The target was the DUF427 domain-containing protein from Pseudomonas knackmussii.

Target sequence: MNTPAHEHPIQIKTHSGRVDVHYDGELIASTQDALVLQEANYPPVFYIPERDTRPGYFVRSPHHTFCPFKGEASYYNLVHEGRVSENAAWTYEAPKASVAMIRGHIAFYPEQVRIHAED

Starting sequence of the binder, a 64-residue minibinder: RRRRIDLSGYSEAELLRALRRARRRARGEIAEILDDWIRAVANPPPGGEDIYDYVRAELAEILQ

The predicted pose of the binder on its target:
Amino acid sequence: MNTPAHEHPIQIKTHSGRVDVHYDGELIASTQDALVLQEANYPPVFYIPERDTRPGYFVRSPHHTFCPFKGEASYYNLVHEGRVSENAAWTYEAPKASVAMIRGHIAFYPEQVRIHAED
Amino acid sequence: RRRRIDLSGYSEAELLRALRRARRRARGEIAEILDDWIRAVANPPPGGEDIYDYVRAELAEILQ
Repeated sequence: MNTPAHEHPIQIKTHSGRVDVHYDGELIASTQDALVLQEANYPPVFYIPERDTRPGYFVRSPHHTFCPFKGEASYYNLVHEGRVSENAAWTYEAPKASVAMIRGHIAFYPEQVRIHAED
Repeated sequence: RRRRIDLSGYSEAELLRALRRARRRARGEIAEILDDWIRAVANPPPGGEDIYDYVRAELAEILQ
């Protein structure tokens, strides 16, 4: 049996300050319980507890993707007063065991939102 | 001389074809890994271009 030869590290840490997310000028999430996921050489990604998001801005998309390391991602469109940003946020409803901590969290493409993180 | 198996630069379609060919011959854990890679290449996650590079390199190693 051959295992993959290349490293694909994923580290998840808690963020110890407030994280706010704005969409179209609206505060759509605010949490003291964000996670920061660092994967391989990718930029870090904030994962926001779903309970700390404002649901009226999120509309379930039929779009899904699959990551061999995290599992299947489900997507949301972000909406506000006629503006729609398709597939602007994602979540792993059943993440793989190695990243189970991100269950119940939502992440955002940084070009679709404004994220402000306090230290 | 060049490696006999070089997948750098494969398009999505070429990579899927190579993955499916390898999957037909695979059993056990390797088959499960190949199934995941096929699914990821067909439905790329956030940062999907990096997944293609990862899978190209890893499949080339398996095929050697």

Every structure and every outcome described here was computed, not measured, and no experiment has yet tested any of these effects.

The first variant carried two substitutions in the loop between helices 2 and 3 of the binder, Gly47Glu and Glu49Pro. Together they were predicted to improve binding, and both were kept in the new incumbent. Gly47 had hardly met the target's Tyr42, and Glu49 had held no steady contact. In the model, Glu47 formed a salt bridge with the target's Lys70, hydrogen-bonded to Tyr47 and lay against Trp90, while Pro49 rested on His8 and Tyr42. The likeliest reason is the new pairing of opposite charges at Lys70, which seems to have outweighed the closeness of Glu47 to the target's own acidic Glu39.

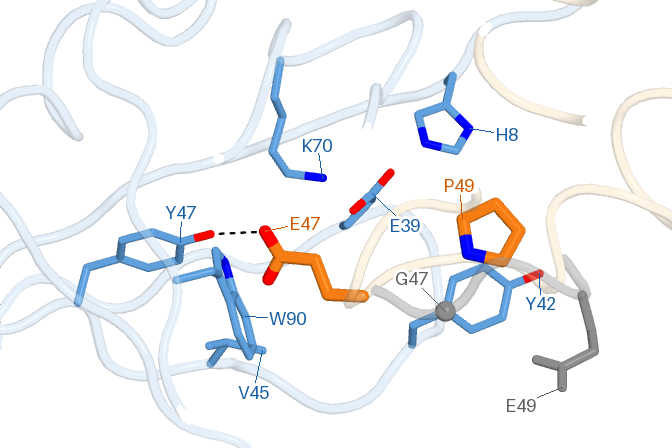
Close-up of Gly47Glu and Glu49Pro, with the old side chains in gray, the new ones in orange and target residues His8, Glu39, Tyr42, Val45, Tyr47, Lys70 and Trp90 in blue. Only one of the repeated predictions is pictured each time, with dashes for its possible hydrogen bonds; the text follows the consensus of the predictions, so the two can differ.

The next variant combined Ile30Tyr and Asp36Asn in helix 2 with Glu61Leu in helix 3. Computed binding went down, and the incumbent stayed. Asp36 had paired with the target's Lys96 while touching Phe66; Asn36 kept only the Phe66 contact, presumably because a neutral side chain cannot form a salt bridge. Tyr30 lost the contacts of Ile30 with Met1 and Thr3, and the backbone hydrogen bond from residue 61 to Asn2 disappeared. The three effects cannot be separated.

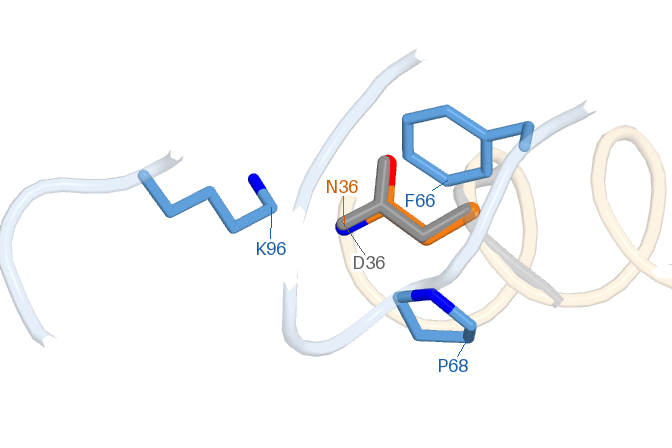
Close-up of Asp36Asn, with target residues Phe66, Pro68 and Lys96.

Four substitutions followed: Ala22Leu in helix 1, Gly48Ala in the loop, and Glu58Arg and Ile62Leu in helix 3. The set was disfavored by the calculation. Ala48 settled against the target's Tyr42, and Asp50 nearby gained a hydrogen bond to the same residue. At the other end of the interface, however, Arg58 still touched His6 but no longer hydrogen-bonded to it, and Leu62 lost the contacts of Ile62 with Met1 and Asn2. The losses around the target's N-terminal segment may have outweighed the gains in the loop.

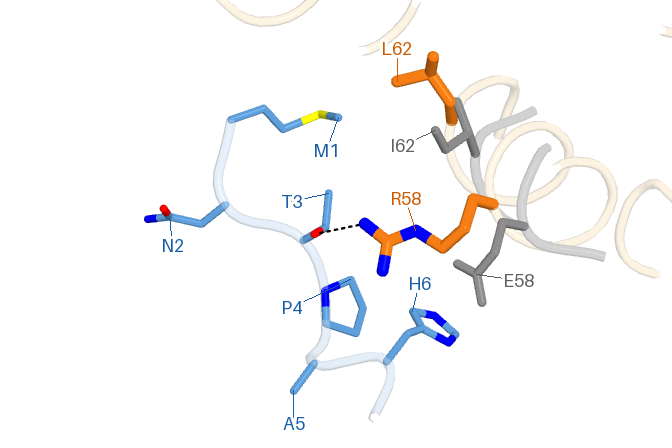
Close-up of Glu58Arg and Ile62Leu, with target residues Met1, Asn2, Thr3, Pro4, Ala5 and His6.

Pro45Ala, in the loop, was then paired with Glu61Arg in helix 3. This variant was predicted to impair binding severely, so neither substitution was retained. Pro45 had been packed against the target's Phe66 and Cys67, whereas Ala45 made only slight contact with Phe66 and its neighbors. Alanine's smaller side chain probably left that apolar surface poorly covered. Arg61 also lost the backbone hydrogen bond to Asn2 and only grazed Ala5, so part of the loss may belong to helix 3.

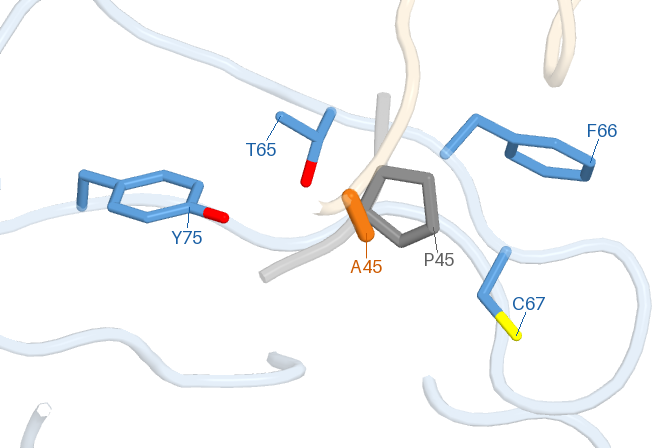
Close-up of Pro45Ala, with target residues Thr65, Phe66, Cys67 and Tyr75.

Trp37Ile in helix 2 was tested with Glu61Tyr and Ile62Ser in helix 3. Computed binding fell sharply. In the incumbent, Trp37 covered the target's Pro4 and Pro68, and Ile62 sat on Met1 and Asn2 while its backbone bonded to Asn2. The model could not place this variant reliably, so its new contacts cannot be read. One plausible factor is the replacement of apolar isoleucine by small, polar serine beside Met1, but the data do not isolate it.

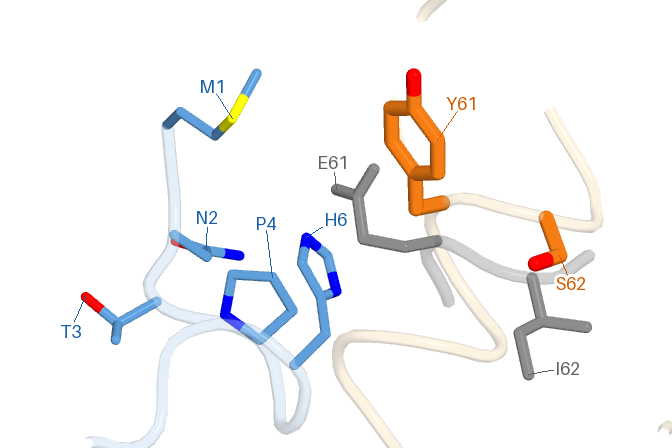
Close-up of Glu61Tyr and Ile62Ser, with target residues Met1, Asn2, Thr3, Pro4 and His6.

The following variant held Ala26Gly, in the loop before helix 2, and Glu61Leu in helix 3. It was strongly disfavored by the calculation. Residue 26 touched nothing on the target before or after. Leu61 lacked the backbone hydrogen bond to Asn2, and contacts elsewhere weakened too: Ile33 and Trp37 came away from Pro4, and Glu47 from Tyr47. These losses are modest beside the size of the predicted drop, which the contacts do not fully explain.

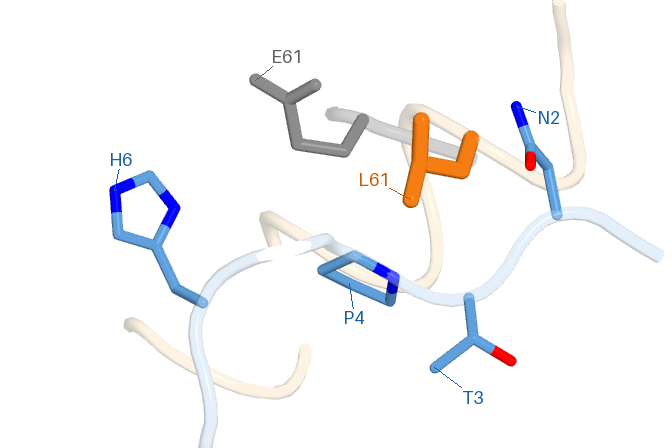
Close-up of Glu61Leu, with target residues Asn2, Thr3, Pro4 and His6.

Arg39Trp in helix 2, Pro46Phe in the loop, and Tyr54Trp and Ile62Ser in helix 3 were introduced together. Binding was predicted to be far weaker than the incumbent's. Arg39 had formed a salt bridge with the target's Glu72 while lying on Phe66, Pro46 had nestled among Tyr75, Trp90 and Tyr109, and Tyr54 had covered Phe69. No trustworthy arrangement emerged for the variant. Tryptophan has no charge to offer Glu72, which may have contributed, but any of the four could be responsible.

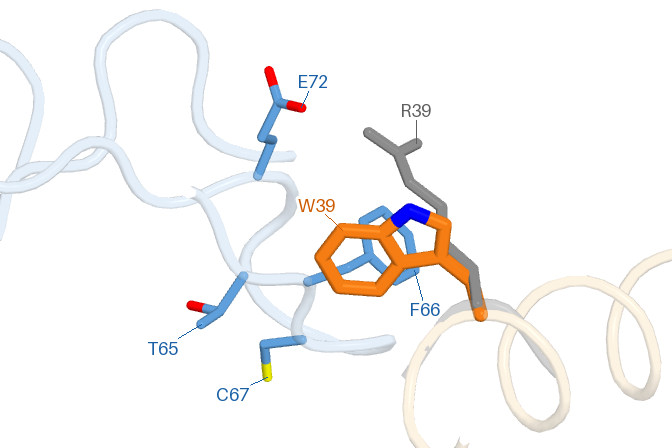
Close-up of Arg39Trp, with the variant laid onto the earlier design's pose and target residues Thr65, Phe66, Cys67 and Glu72 shown.

The next variant joined Ile30Phe in helix 2, Pro44Asn and Glu47Trp in the loop, and Ile62Leu in helix 3. Computed binding again dropped by a wide margin, leaving the incumbent in place. Pro44 had made little contact with the target's Thr65, but Glu47 had held the salt bridge to Lys70, which neutral tryptophan cannot replace. That may be part of the reason. The predicted pose was too uncertain to show what the new side chains did.

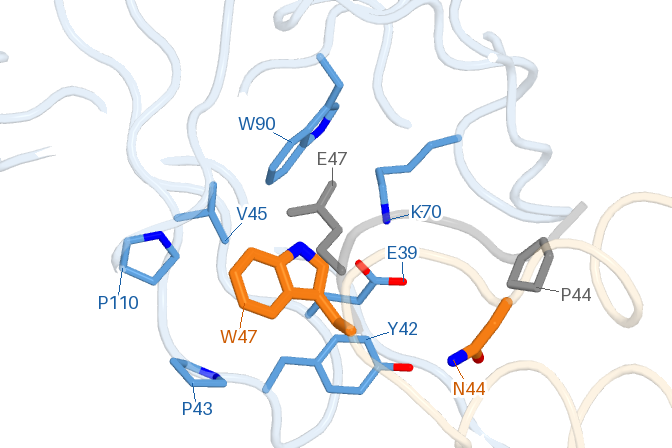
Close-up of Pro44Asn and Glu47Trp, with target residues Glu39, Tyr42, Pro43, Val45, Lys70, Trp90 and Pro110.

Arg39Ala in helix 2, Gly48Asn in the loop, Glu58Lys in helix 3 and Gln64His at the C-terminus made up another variant. It was predicted to impair binding. Asn48 gained a hydrogen bond to the target's Glu39 and packed on Tyr42. Against this, Ala39 kept Phe66 but lost the salt bridge to Glu72, and Lys58 lost its contacts with His6. The missing charge at position 39 is a reasonable explanation, though the binder also shifted in its modelled pose, which blurs the comparison.

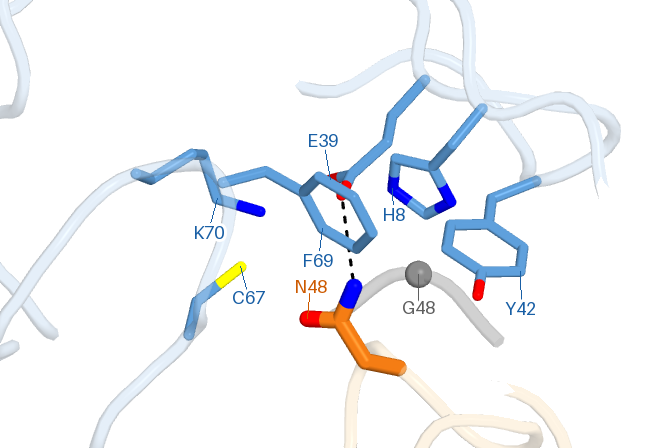
Close-up of Gly48Asn, with target residues His8, Glu39, Tyr42, Cys67, Phe69 and Lys70.

Two loop substitutions, Ala26Glu and Pro46Ala, came next. The pair was disfavored by the calculation. Glu26, like Ala26, found no partner on the target. Pro46 had been in contact with the target's Tyr75, Trp90 and Tyr109, and Ala46 kept only Tyr109. The shorter side chain probably filled this aromatic pocket less well, although Glu47 also lost its hydrogen bond to Tyr47.

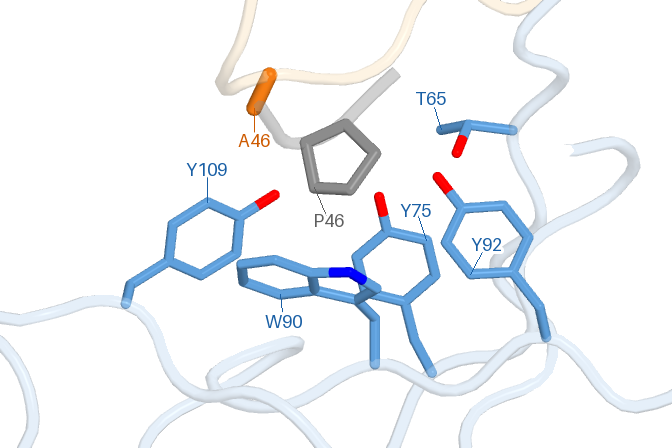
Close-up of Pro46Ala, with target residues Thr65, Tyr75, Trp90, Tyr92 and Tyr109.

Ala42Glu, at the end of helix 2, was combined with Glu47Gln in the loop. Computed binding went down. Position 42 had no steady target contact in either form. Gln47 still lay on the target's Trp90 and reached Val45, but the salt bridge to Lys70 and the hydrogen bond to Tyr47 were gone. Glutamine is close to glutamate in size but carries no charge, so the lost charge pairing is the likely cause.

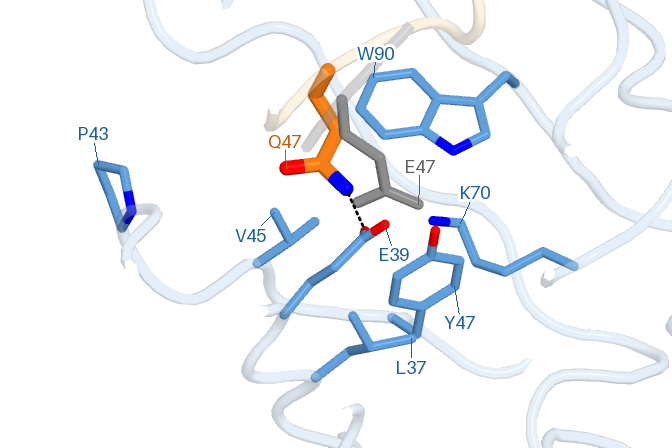
Close-up of Glu47Gln, with target residues Leu37, Glu39, Pro43, Val45, Tyr47, Lys70 and Trp90.

The next variant contained Pro46Asp and Pro49Phe in the loop and Glu58Ala in helix 3. It was predicted to bind less well than the incumbent. Asp46 gained hydrogen bonds to the target's Tyr75 and Tyr109 but gave up the packing of Pro46, including that on Trp90. Phe49 kept His8 and Tyr42 and added Phe69, while Ala58 exchanged His6 for Pro4. The new contacts evidently did not compensate; a charged side chain among aromatic rings may have been costly.

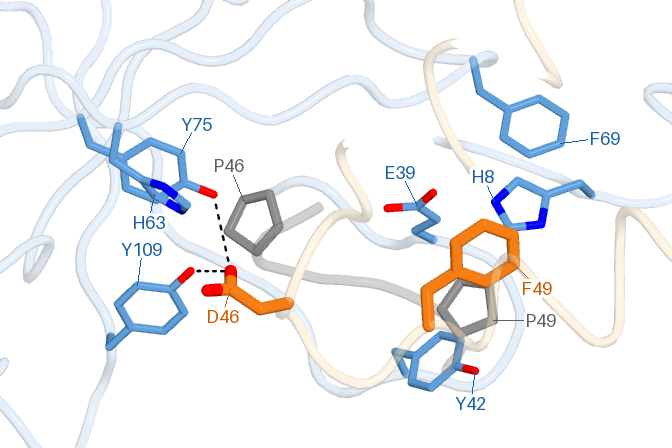
Close-up of Pro46Asp and Pro49Phe, with target residues His8, Glu39, Tyr42, His63, Phe69, Tyr75 and Tyr109.

Ile30Asn in helix 2 was paired with Asn43Ser in the loop. The calculation put this variant level with the incumbent, which was therefore left unchanged. Asn30 replaced apolar contacts with the target's Met1 and Thr3 by a hydrogen bond to the backbone of Met1. Ser43 gave up packing on Thr65 but hydrogen-bonded to the backbone of His64, and the backbone pairing between residue 43 and Phe66 survived. Gains and losses appear to have balanced.

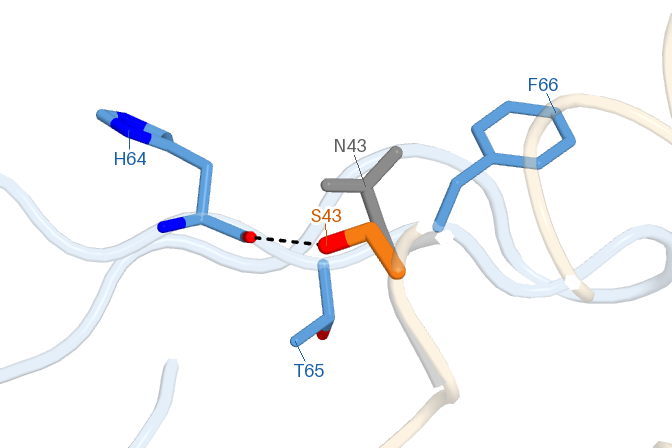
Close-up of Asn43Ser, with target residues His64, Thr65 and Phe66.

Glu58Tyr and Ile62Gly were then placed together in helix 3. Binding was predicted to be greatly impaired. Neither new residue made a steady target contact, so the hydrogen bond from Glu58 to His6 and the contacts of Ile62 with Met1 and Asn2 were all lost. Tyr54 turned to His8 without making up the deficit. Glycine has no side chain with which to cover Met1, a probable contributor, but the share of each substitution is unknown.

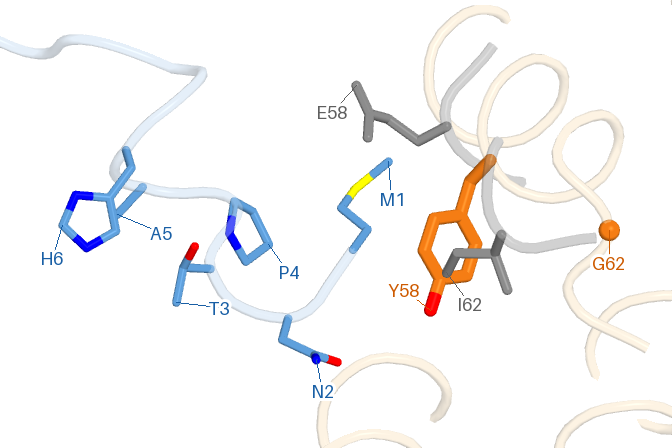
Close-up of Glu58Tyr and Ile62Gly, with target residues Met1, Asn2, Thr3, Pro4, Ala5 and His6.

Ile33Thr and Trp37Phe in helix 2 were tried with Glu47Ala and Gly48Glu in the loop. The combination was favored by the calculation, and all four substitutions entered the new incumbent. Ala47 retained only the target's Trp90, but Glu48 now made the salt bridge to Lys70 and packed on Glu39, Tyr42 and Cys67. Thr33 moved from Pro4 to Met1, and Phe37 kept Pro68 while also touching Met1. Preserving a negative charge opposite Lys70 may explain why the loss of Glu47 was tolerated, though the gain cannot be assigned to one residue.

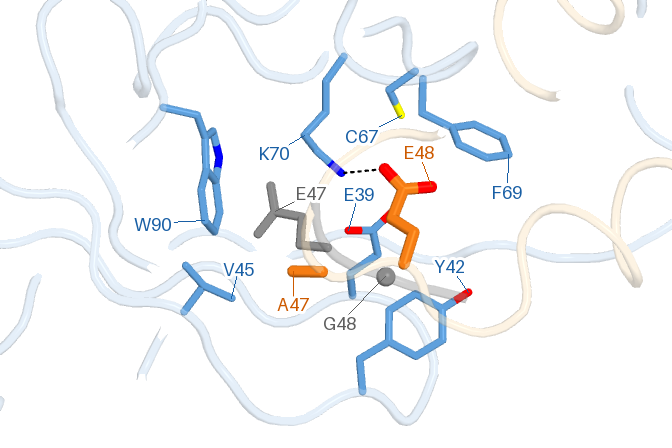
Close-up of Glu47Ala and Gly48Glu, with target residues Glu39, Tyr42, Val45, Cys67, Phe69, Lys70 and Trp90.

Against this incumbent, Glu29Asp in helix 2 was combined with Ala47Arg in the loop. Computed binding declined. Asp29 lost the faint contact of Glu29 with the target's Asn2. Arg47 touched more of the target than Ala47 had, adding Tyr109 and Pro110 to Trp90, so contacts alone do not explain the result. Its positive charge in the neighborhood of Lys70 may have counted against it.

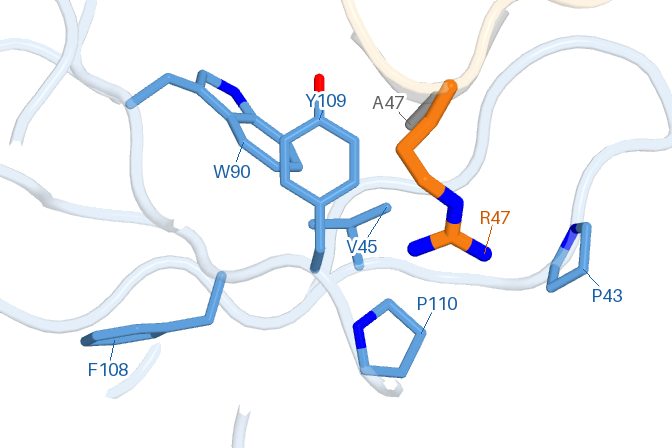
Close-up of Ala47Arg, with target residues Pro43, Val45, Trp90, Phe108, Tyr109 and Pro110.

Ala40Gly in helix 2 accompanied Ala47Asp and Glu48Gly in the loop. Together they were predicted to weaken binding drastically. Asp47 took over the salt bridge to the target's Lys70 and kept Trp90, yet Gly48 lost nearly all that Glu48 had touched, and Gly40 held Phe66 and Pro68 only loosely where Ala40 had packed firmly. The poorer apolar cover from glycine is a likely factor. A charge opposite Lys70 was evidently not sufficient by itself.

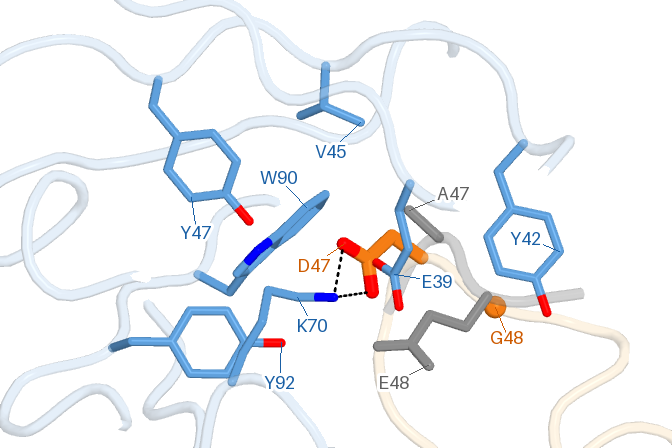
Close-up of Ala47Asp and Glu48Gly, with target residues Glu39, Tyr42, Val45, Tyr47, Lys70, Trp90 and Tyr92.

Arg21Glu in helix 1 was joined by Asn43Ser and Ala47Glu in the loop. This variant was predicted to improve binding, and it became the incumbent with all three substitutions. Glu47 recovered the hydrogen bond to the target's Tyr47 and, alongside Glu48, a salt bridge to Lys70. Ser43 again bonded to the backbone of His64, while residue 21 met nothing on the target in either form. The second acidic partner for Lys70 is the likeliest source of the gain, despite the nearness of both glutamates to Glu39.

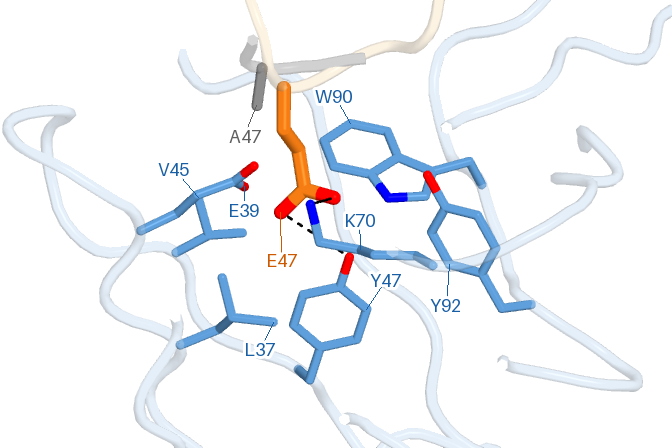
Close-up of Ala47Glu, with target residues Leu37, Glu39, Val45, Tyr47, Lys70, Trp90 and Tyr92.

Ser43Glu and Pro45Ala in the loop were combined with Tyr54Glu in helix 3. The calculation disfavored this variant heavily, and the incumbent stood. Ser43 had bonded to the target's His64 and Phe66, Pro45 had covered Phe66 and Cys67, and Tyr54 had packed on Phe69. The prediction gave no dependable position for the replacements. A charged glutamate is a poor substitute for an aromatic ring against Phe69, which may account for some of the loss.

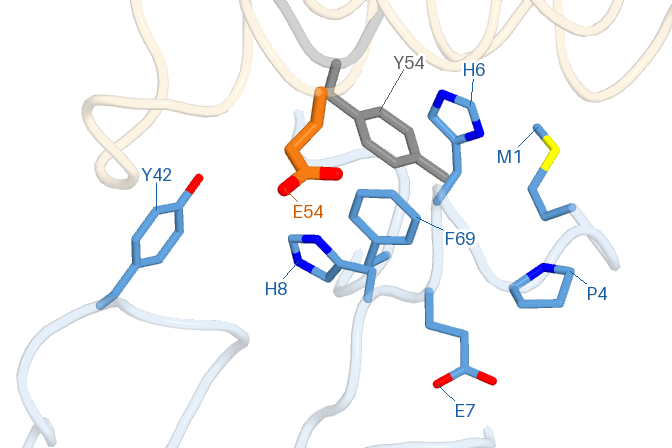
Close-up of Tyr54Glu, with target residues Met1, Pro4, His6, Glu7, His8, Tyr42 and Phe69.

The best design overall was thus the variant with Arg21Glu, Asn43Ser and Ala47Glu, built on the two earlier improvements. Its computed binding was far better than that of the starting design, and its interface was predicted with confidence.

Sequence of the best design: RRRRIDLSGYSEAELLRALREARRRARGEIAETLDDFIRAVASPPPEEPDIYDYVRAELAEILQ

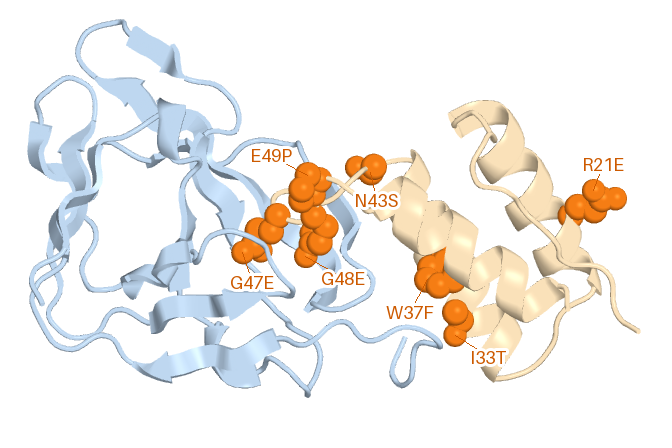
The whole complex of the best design, with the target in pale blue, the binder in pale orange and the side chains that differ from the start as orange spheres.

Taken together, the predictions favor a binder that sets a compact, proline-rich loop against the target's aromatic surface and flanks it with well-placed charges. In that loop, Pro45 covered Phe66 and Cys67, and Pro46 sat among Tyr75, Trp90 and Tyr109; no replacement tried at either position was favored, though each came with other substitutions. Positions 47 and 48 called for acidic side chains facing Lys70. One glutamate could stand in for the other, but the pair was predicted to do better, and glutamine, tryptophan and arginine at position 47 all came in losing variants. Position 43 accepted asparagine or serine, both of which kept the backbone pairing with Phe66.

On helix 2, Asp36 suited Lys96 and Arg39 suited Glu72, and variants that removed either charge lost ground. Position 37 accepted tryptophan or phenylalanine over Pro68, and Ala40 was small but still useful against Phe66 and Pro68. On helix 3, the predictions favored an aromatic Tyr54 on Phe69 and an acidic Glu58 near His6. Changes to Ile62 never helped, although they were never tested alone and the residue makes no listed contact in the best model. What the predictions advise against is neutralizing the charges that face Lys70, Lys96 or Glu72, trimming the loop prolines, and placing glycine where a side chain covers the target. Because most substitutions were tested in groups, the advice for any single position remains provisional.